Researcher: A phenylalanine on a helical stretch marks this site on the target, a DUF4352 domain-containing protein from Streptomyces. The binder is a nanobody, numbered sequentially rather than by an antibody scheme.

The target: MHARRTALATIVILAAATLTACSEPAQGTAERATTENNSPVSSSPESDAPAADADEQPDTELAVGDTFAYTDGLKVRVDSIGTITRYGEYDTKPDADQTPFRVTFTITNGTKKPYDMDSFGYDAQGATTGGQTESLFVEVDSKQMAGRLAVGRSATFTSEYSIAKSDGKDIVFTMSRTDEAWLESGSFLGDDPNWTGTIK

The starting binder: DVQLVESGGGLVQPGGSLRLSCAASGFTINDYIAGWFRQAPGKEREFIGSILPNSDRTFYAVSEKGRFTISRDNSKNTLYLQMNSLRPEDTAVYYCAAKRLYTVNSKDYWGQGTLVTVSS

Predicted starting complex, target first:
């Protein structure tokens, strides 16, 4: 054993930017939703000048309506971030200085095995201020993420939150996976997908 | 400043053992999913295994089960990789990495690497 492995010290020193030039791990890719303006650019000549703008959107920075396609075939789309207008008798109503909202999202299991929804986690935060949200218990119009999703099937779920009115109405929603196969593959490294949108 | 620093690499004979350390500073390693990777010359980076935040649960690449063990000492804010029965094909630069789950705009943190050479 050599305490004087000076070549090793040299390698440590050079680790900075050059070692990060190896590709960062990636969990998947964005599938951008088609709108009246977003999609014509990809097939239209008038998009030549702003083609560089498409390169400024990392695959993990998504808008409401976009789908994140994980490398193993699992997909998630945030369908909407909207106002909560209906409450049941026992539902939690937020204080007057809070804005309640609902994130609606759809999971498609394109993997080769049934997927356990308990292996997903998610959270929401104020996109402008970084303000923390609080979970709301709202049963009306909600669909808690639970159970197992069969191969090839899709299911739609909701999660409900409040955020201080001082934090604005721009929301970022993020998801992480902790299913065993994902963790054993090392695929969890790389940025998680984030969806940004305004409460409508 | 957030940092991960690997140490404990070196020259070891085939069949030997080595323990690598990954010291975290600027954050609490126990709050992160953390793990080990390696990159042999001319090869892509390869996952070895990980340990869950706030838990002793570990996960290993199928190819690495049995010889390598990941552990964490929260009092030292340090992740470990115990490598046994080493072979020349284990020669690589070994990296630790950490990521906070369920966090908007979470970033991966990577160490600078420590070289392990398995040779007679």
């Amino acid at each position: 054993m050599h305490a004087r492995r000076t070549a090793l010290a040299t390698i440590v020193i050079l680790a900075a930017a050059t070692l990060t030039a190896c590709s960062e791990p990636a969990q998947g890719t964005a599938e951008r939703a088609t709108t009246e303006n977003n999609s014509p650019v990809s097939s239209s000549p008038e998009s030549d000048a702003p083609a560089a703008d498409a390169d400024e959107q990392p695959d993990t920075e998504l808008a409401v309506g976009d789908t994140f396609a994980y490398t193993d075939g699992l997909k998630v789309r945030v369908d909407s971030i909207g106002t909560i207008t209906r409450y049941g008798e026992y539902d939690t109503k937020p204080d007057a200085d809070q804005t309640p909202f609902r994130v609606t999202f759809t999971i498609t299991n394109g993997t080769k095995k049934p997927y356990d929804m308990d292996s997903f986690g998610y959270d929401a935060q104020g996109a402008t201020t970084g303000g923390q949200t609080e979970s709301l218990f709202v049963e009306v119009d909600s669909k808690q993420m639970a159970g197992r999703l069969a191969v090839g099937r899709s299911a739609t779920f909701t999660s409900e939150y409040s955020i201080a009115k001082s934090d604005g109405k721009d929301i970022v929603f993020t998801m992480s996976r902790t299913d065993e196969a994902w963790l054993e593959s090392g695929s969890f490294l790389g940025d998680d997908p984030n969806w940004t949108g305004t409460i409508k | 400043d957030v940092q991960l620093v690997e140490s404990g690499g070196g020259l070891v004979q085939p069949g030997g053992s080595l323990r690598l350390s990954c010291a975290a500073s600027g954050f609490t390693i126990n709050d992160y999913i953390a793990g080990w990777f390696r990159q042999a010359p001319g090869k892509e980076r390869e996952f070895i295994g990980s340990i869950l935040p706030n838990s002793d649960r570990t996960f290993y690449a199928v190819s690495e089960k049995g010889r390598f063990t990941i552990s964490r000492d929260n009092s030292k804010n340090t992740l470990y990789l115990q490598m046994n029965s080493l072979r020349p094909e284990d020669t690589a630069v070994y990296y630790c990495a950490a990521k906070r789950l369920y966090t908007v705009n979470s970033k991966d943190y990577w160490g600078q690497g420590t070289l392990v050479t398995v040779s007679s």

How do they meet?

Modeller: That residue, target Phe188, lies against binder Ile33, Phe47 and Ser50, while CDR3 reaches along the target strand bearing Ser176. All structures and binding changes here are computed predictions, not measurements.

Researcher: Is L101S a gain, a loss or neutral for binding?

Modeller: A large predicted loss. Binder Leu101, in CDR3, rests against target Ser176. Serine probably offers too little nonpolar surface there, but the variant has no reliable placement, so its contacts are unknown.

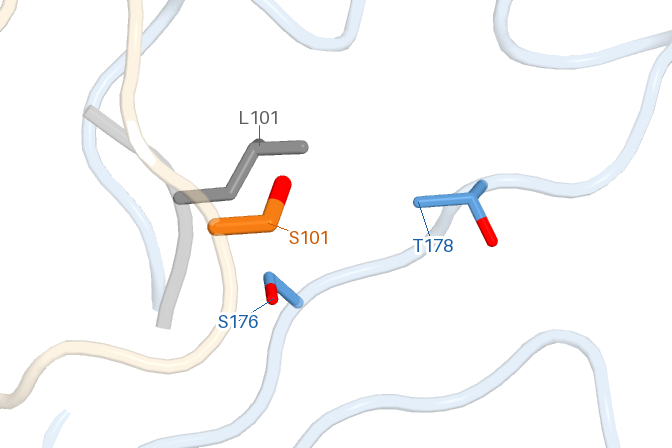
L101S beside target Ser176 and Thr178, with the old side chain gray, the new one orange and target residues blue. The close-ups each come from a single predicted structure, whose polar contacts are dashed; the description keeps to bonds found in a majority of the models.

Researcher: F59K would impair recognition of the target. True?

Modeller: True, recognition is predicted to suffer. Binder Phe59, in CDR2, lies against Glu180, Leu183 and Glu184 on a target helix. Lysine might seem suited to those glutamates, yet no dependable complex emerges, suggesting that the ring's packing matters more than added charge.

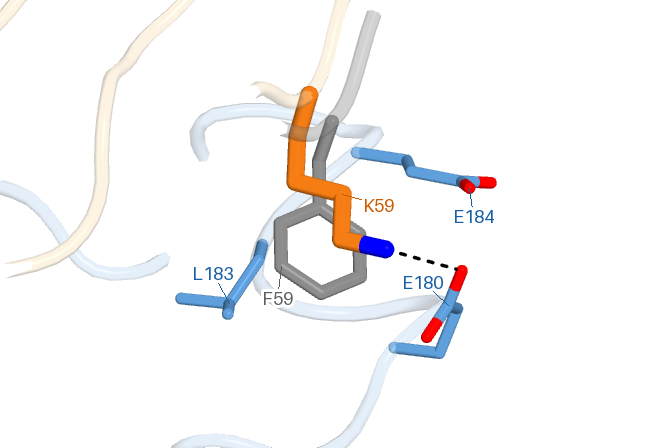
F59K beside target Glu180, Leu183 and Glu184.

Researcher: Does K99S/V104W/D108Q help or hurt?

Modeller: It hurts predicted binding. In CDR3, Lys99 forms a salt bridge with target Asp192, Val104 touches target Gln125, Val172 and Thr174, and Asp108 hydrogen-bonds to the target's Gly190 backbone. The new arrangement is uncertain, and no single edit can be blamed.

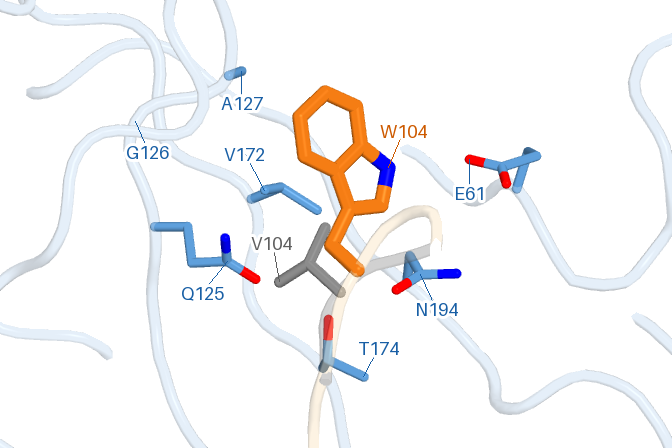
V104W amid target residues including Gln125, Val172 and Thr174.

Researcher: How does Y102F/T103S/V104I compare with the working design?

Modeller: It is expected to underperform. Binder Tyr102 contacts target Gly121 and makes a backbone hydrogen bond to target Ser176, while binder Thr103 grazes target Thr174. These CDR3 edits only remove a hydroxyl, remove a methyl and add a methyl, but without a trustworthy structure the cause stays unclear.

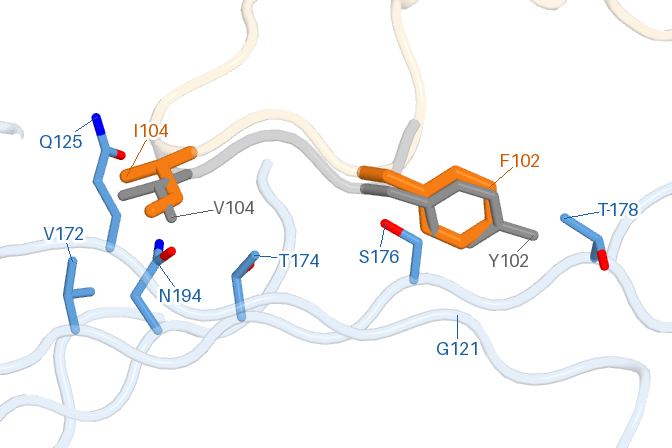
Y102F and V104I near target Gly121, Gln125, Val172 and Ser176.

Researcher: What does K99Y do to affinity?

Modeller: It lowers predicted affinity sharply. Besides its salt bridge, binder Lys99 hydrogen-bonds to the target backbone at Phe188 and Gly190. A bulky, neutral ring presumably suits those oxygens less well than a flexible amine does, though where the tyrosine would sit is unresolved.

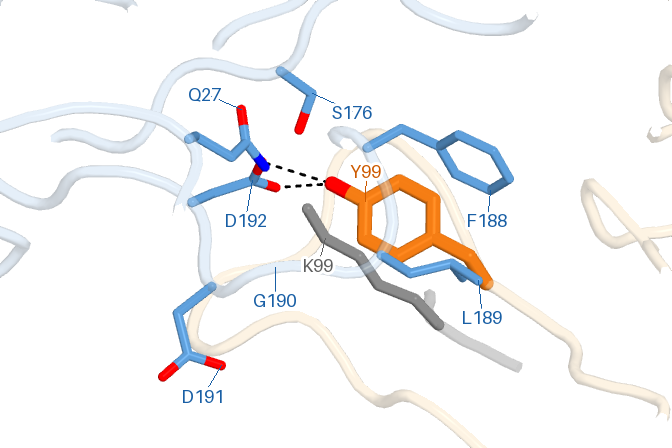
K99Y near target Phe188, Gly190 and Asp192.

Researcher: How would you label I33V: gain, loss or neutral?

Modeller: A computed loss. Binder Ile33, in CDR1, leans on target Phe188. Valine is one carbon smaller and may reach the ring less well, although this variant cannot be positioned reliably.

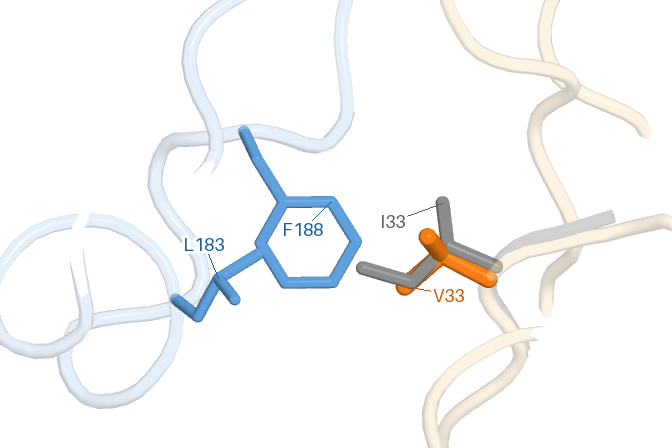
I33V beside target Leu183 and Phe188.

Researcher: Is it true that I33M/S50W/K99Q would impair recognition?

Modeller: Yes, severely, according to the prediction. All three original binder residues, one from each CDR, contact target Phe188. Tryptophan could crowd that ring, and glutamine lacks lysine's charge, but no convincing complex forms and the effects cannot be separated.

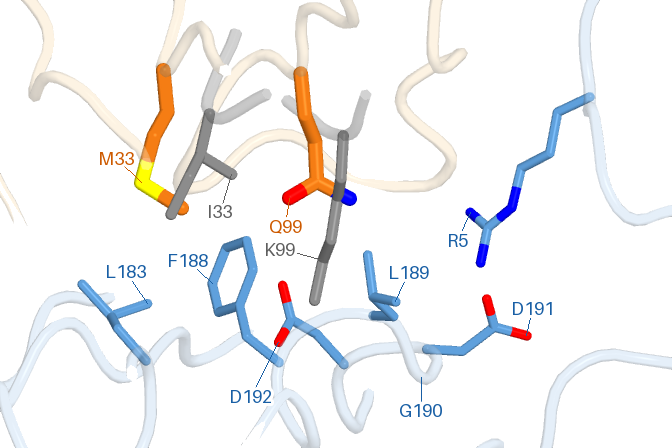
K99Q and I33M near target Leu183, Phe188 and Asp192.

Researcher: Does A97L/K99R/Y102N help or hurt?

Modeller: It hurts modelled binding badly. In CDR3, Ala97 only brushes target Leu189, and leucine adds bulk there. Arginine keeps Lys99's charge but changes its shape, and asparagine removes the Tyr102 ring. Any of these could contribute, since the resulting contacts are uncertain.

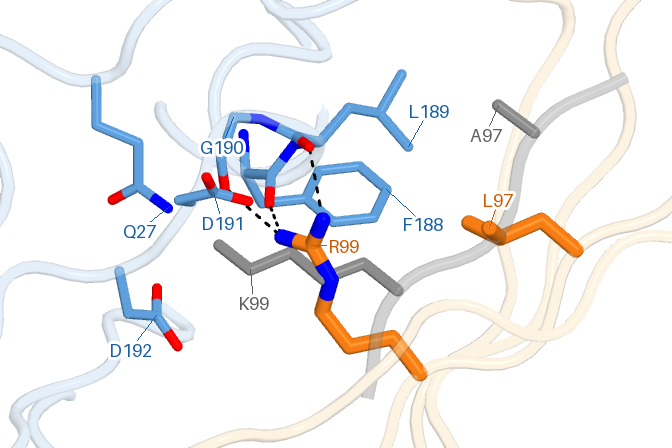
K99R and A97L near target Phe188, Leu189 and Asp192.

Researcher: Weigh T103S/N105S/D108N against the working design.

Modeller: It probably matches it in predicted binding. In CDR3, Ser103 still grazes target Thr174, and Ser105 gains a backbone hydrogen bond to target Asn194. Binder Asn108 removes a negative charge near target Glu24 and Asp191, and its hydrogen bond moves from the target's Gly190 backbone to that of Leu189. These changes bring no net benefit, so the starting sequence remains the working design.

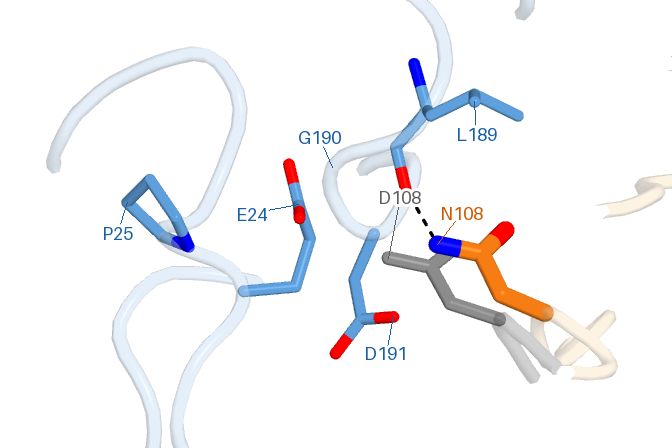
D108N near target Glu24, Leu189, Gly190 and Asp191.

Researcher: What happens to affinity with L101Q?

Modeller: Predicted affinity falls. Glutamine puts a polar amide where binder Leu101 meets target Ser176, and its own contacts are uncertain. The loss is milder than with serine, hinting that both size and nonpolar character count.

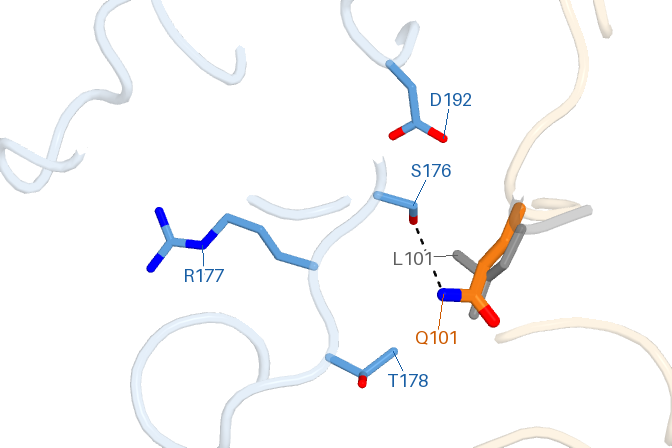
L101Q near target Ser176, Arg177, Thr178 and Asp192.

Researcher: Gain, loss or neutral for V104Y?

Modeller: A predicted gain. Binder Val104 touches target Gln125, Val172 and Thr174. Tyrosine keeps Val172, reaches target Glu61 and Asn194, and makes a backbone hydrogen bond to Gln125, so its longer side chain seems to cover these strands better. The binder also shifts, bringing its Tyr102 onto target Tyr122, while its Phe47, Ser50 and Lys99 lose packing against target Ser185, Phe188 and Leu189, respectively. V104Y is carried forward.

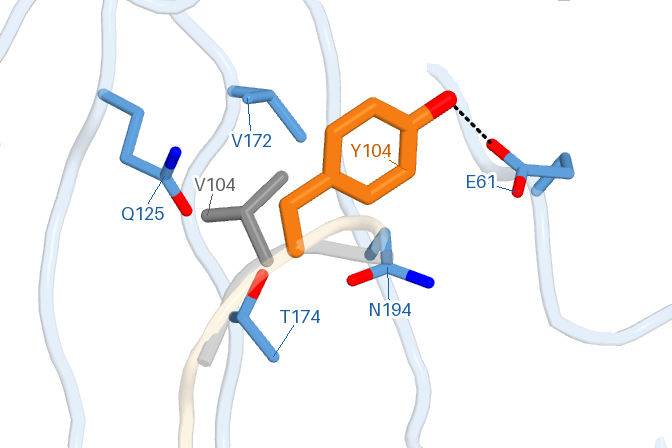
V104Y beside target Glu61, Gln125, Val172 and Asn194.

Researcher: S50G/T103V/N105G would impair recognition. True?

Modeller: Not true; recognition is predicted to improve greatly, and all three edits join the working design. Their own contacts do not explain it: binder position 50, in CDR2, gives up a faint touch on target Phe188, while in CDR3 position 103 still skims target Gln125 and Thr174 and position 105 still has no lasting partner. Elsewhere, binder Arg57 gains a hydrogen bond to the target's Thr178 backbone, and binder Phe59 and Lys99 settle against Phe188. Phe59 leaves target Glu180 and Glu184, and Lys99 loses its salt bridge. The glycines may allow a closer fit, but no edit is isolated.

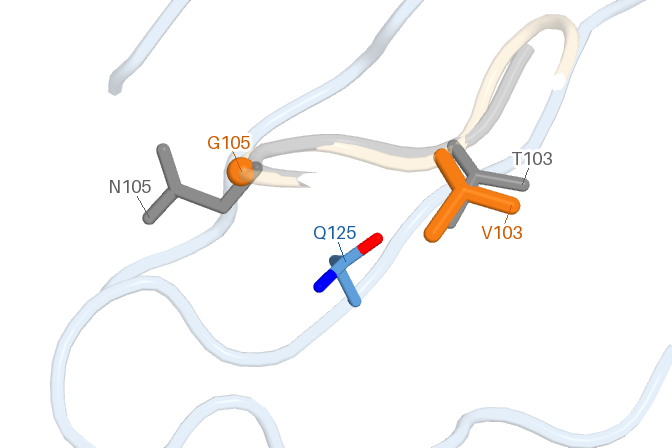
T103V and N105G near target Gln125.

Researcher: Does F59Y help or hurt?

Modeller: It hurts, by the prediction. Either ring at this CDR2 position contacts target Leu183 and Phe188. Binder Lys99 regains its salt bridge with target Asp192, but binder Arg57 loses its bond to target Thr178. The added hydroxyl may disturb the fit on this nonpolar patch.

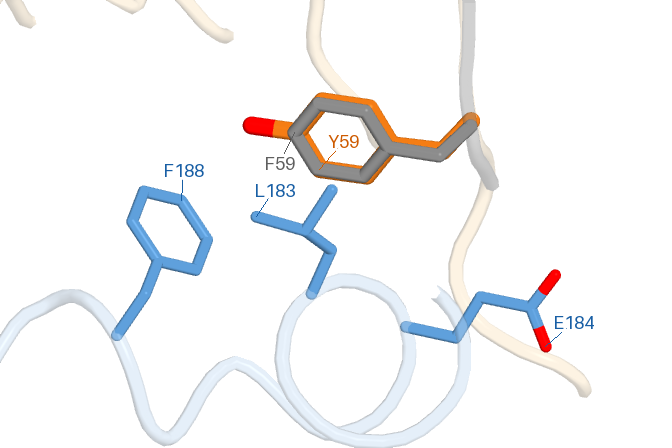
F59Y beside target Leu183, Glu184 and Phe188.

Researcher: How does R57K/L101T/Y104W fare against the working design?

Modeller: It is predicted to fall short. Binder Lys57 does not keep arginine's bond to target Thr178, though binder Thr101 still meets target Ser176. Binder Trp104 retains the backbone bond to target Gln125 and reaches target Ala127, but lacks the hydrogen bond that Tyr104 now makes to target Glu61. Either missing bond could matter in this round.

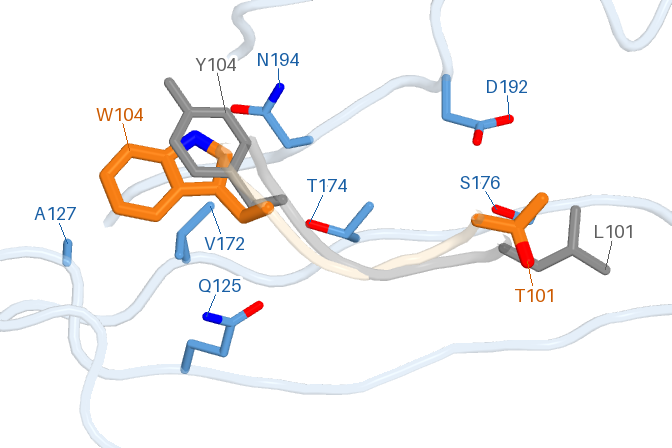
Y104W and L101T near target Gln125, Ala127, Val172 and Ser176.

Researcher: What does L52F do to affinity?

Modeller: It lowers the expected affinity. Binder Leu52, in CDR2, fits against target Thr178 and Leu183, whereas phenylalanine keeps only Leu183. The binder shifts, perhaps to accommodate the ring: its Phe47 leaves target Leu189, its Arg57 loses the Thr178 bond, and its Lys99 trades packing against target Phe188 for the Asp192 salt bridge.

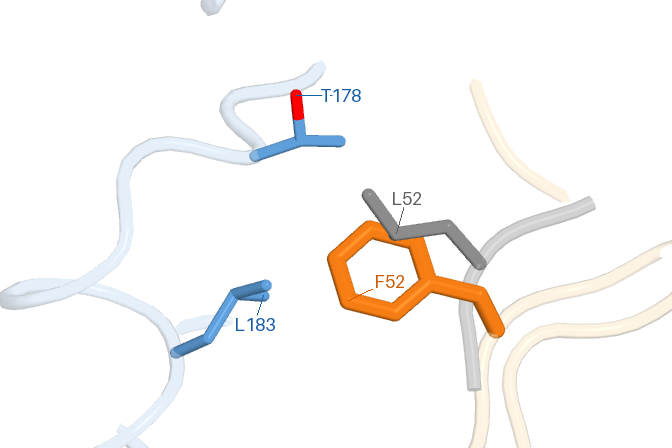
L52F beside target Thr178 and Leu183.

Researcher: Which design is best overall?

Modeller: The one carrying S50G/T103V/V104Y/N105G, which has a confidently modelled interface and is predicted to bind far better than the start.

Its sequence: DVQLVESGGGLVQPGGSLRLSCAASGFTINDYIAGWFRQAPGKEREFIGGILPNSDRTFYAVSEKGRFTISRDNSKNTLYLQMNSLRPEDTAVYYCAAKRLYVYGSKDYWGQGTLVTVSS

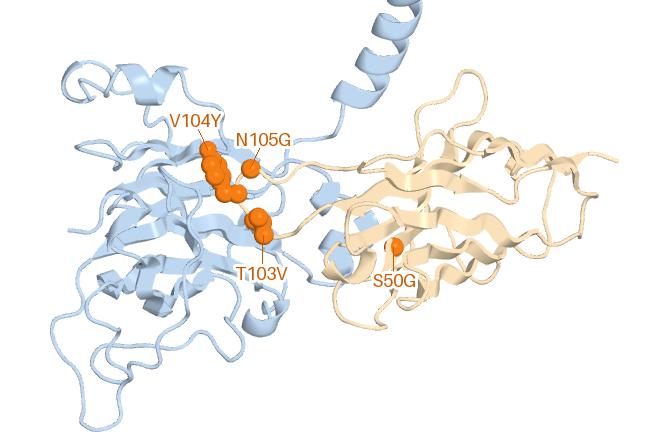
The final complex, with the target pale blue, the binder pale orange and side chains that differ from the start as orange spheres.

Researcher: What does this target want from a binder?

Modeller: The predictions favor a nonpolar cradle for target Leu183, Phe188 and Leu189, built from binder Ile33, Phe37, Phe47, Leu52 and Phe59. Along the target's strands, they favor leucine at binder position 101 and tyrosines at 102 and 104, combining packing with backbone hydrogen bonds. Binder Arg57 and Lys99 supply long donors to the target backbone, while the Asp192 salt bridge appears dispensable. Glycines at binder positions 50 and 105 with valine at 103 are favored as a set. The predictions argue against shrinking Ile33, making Leu101 or Phe59 more polar, or putting an aromatic ring at binder position 52 or 99.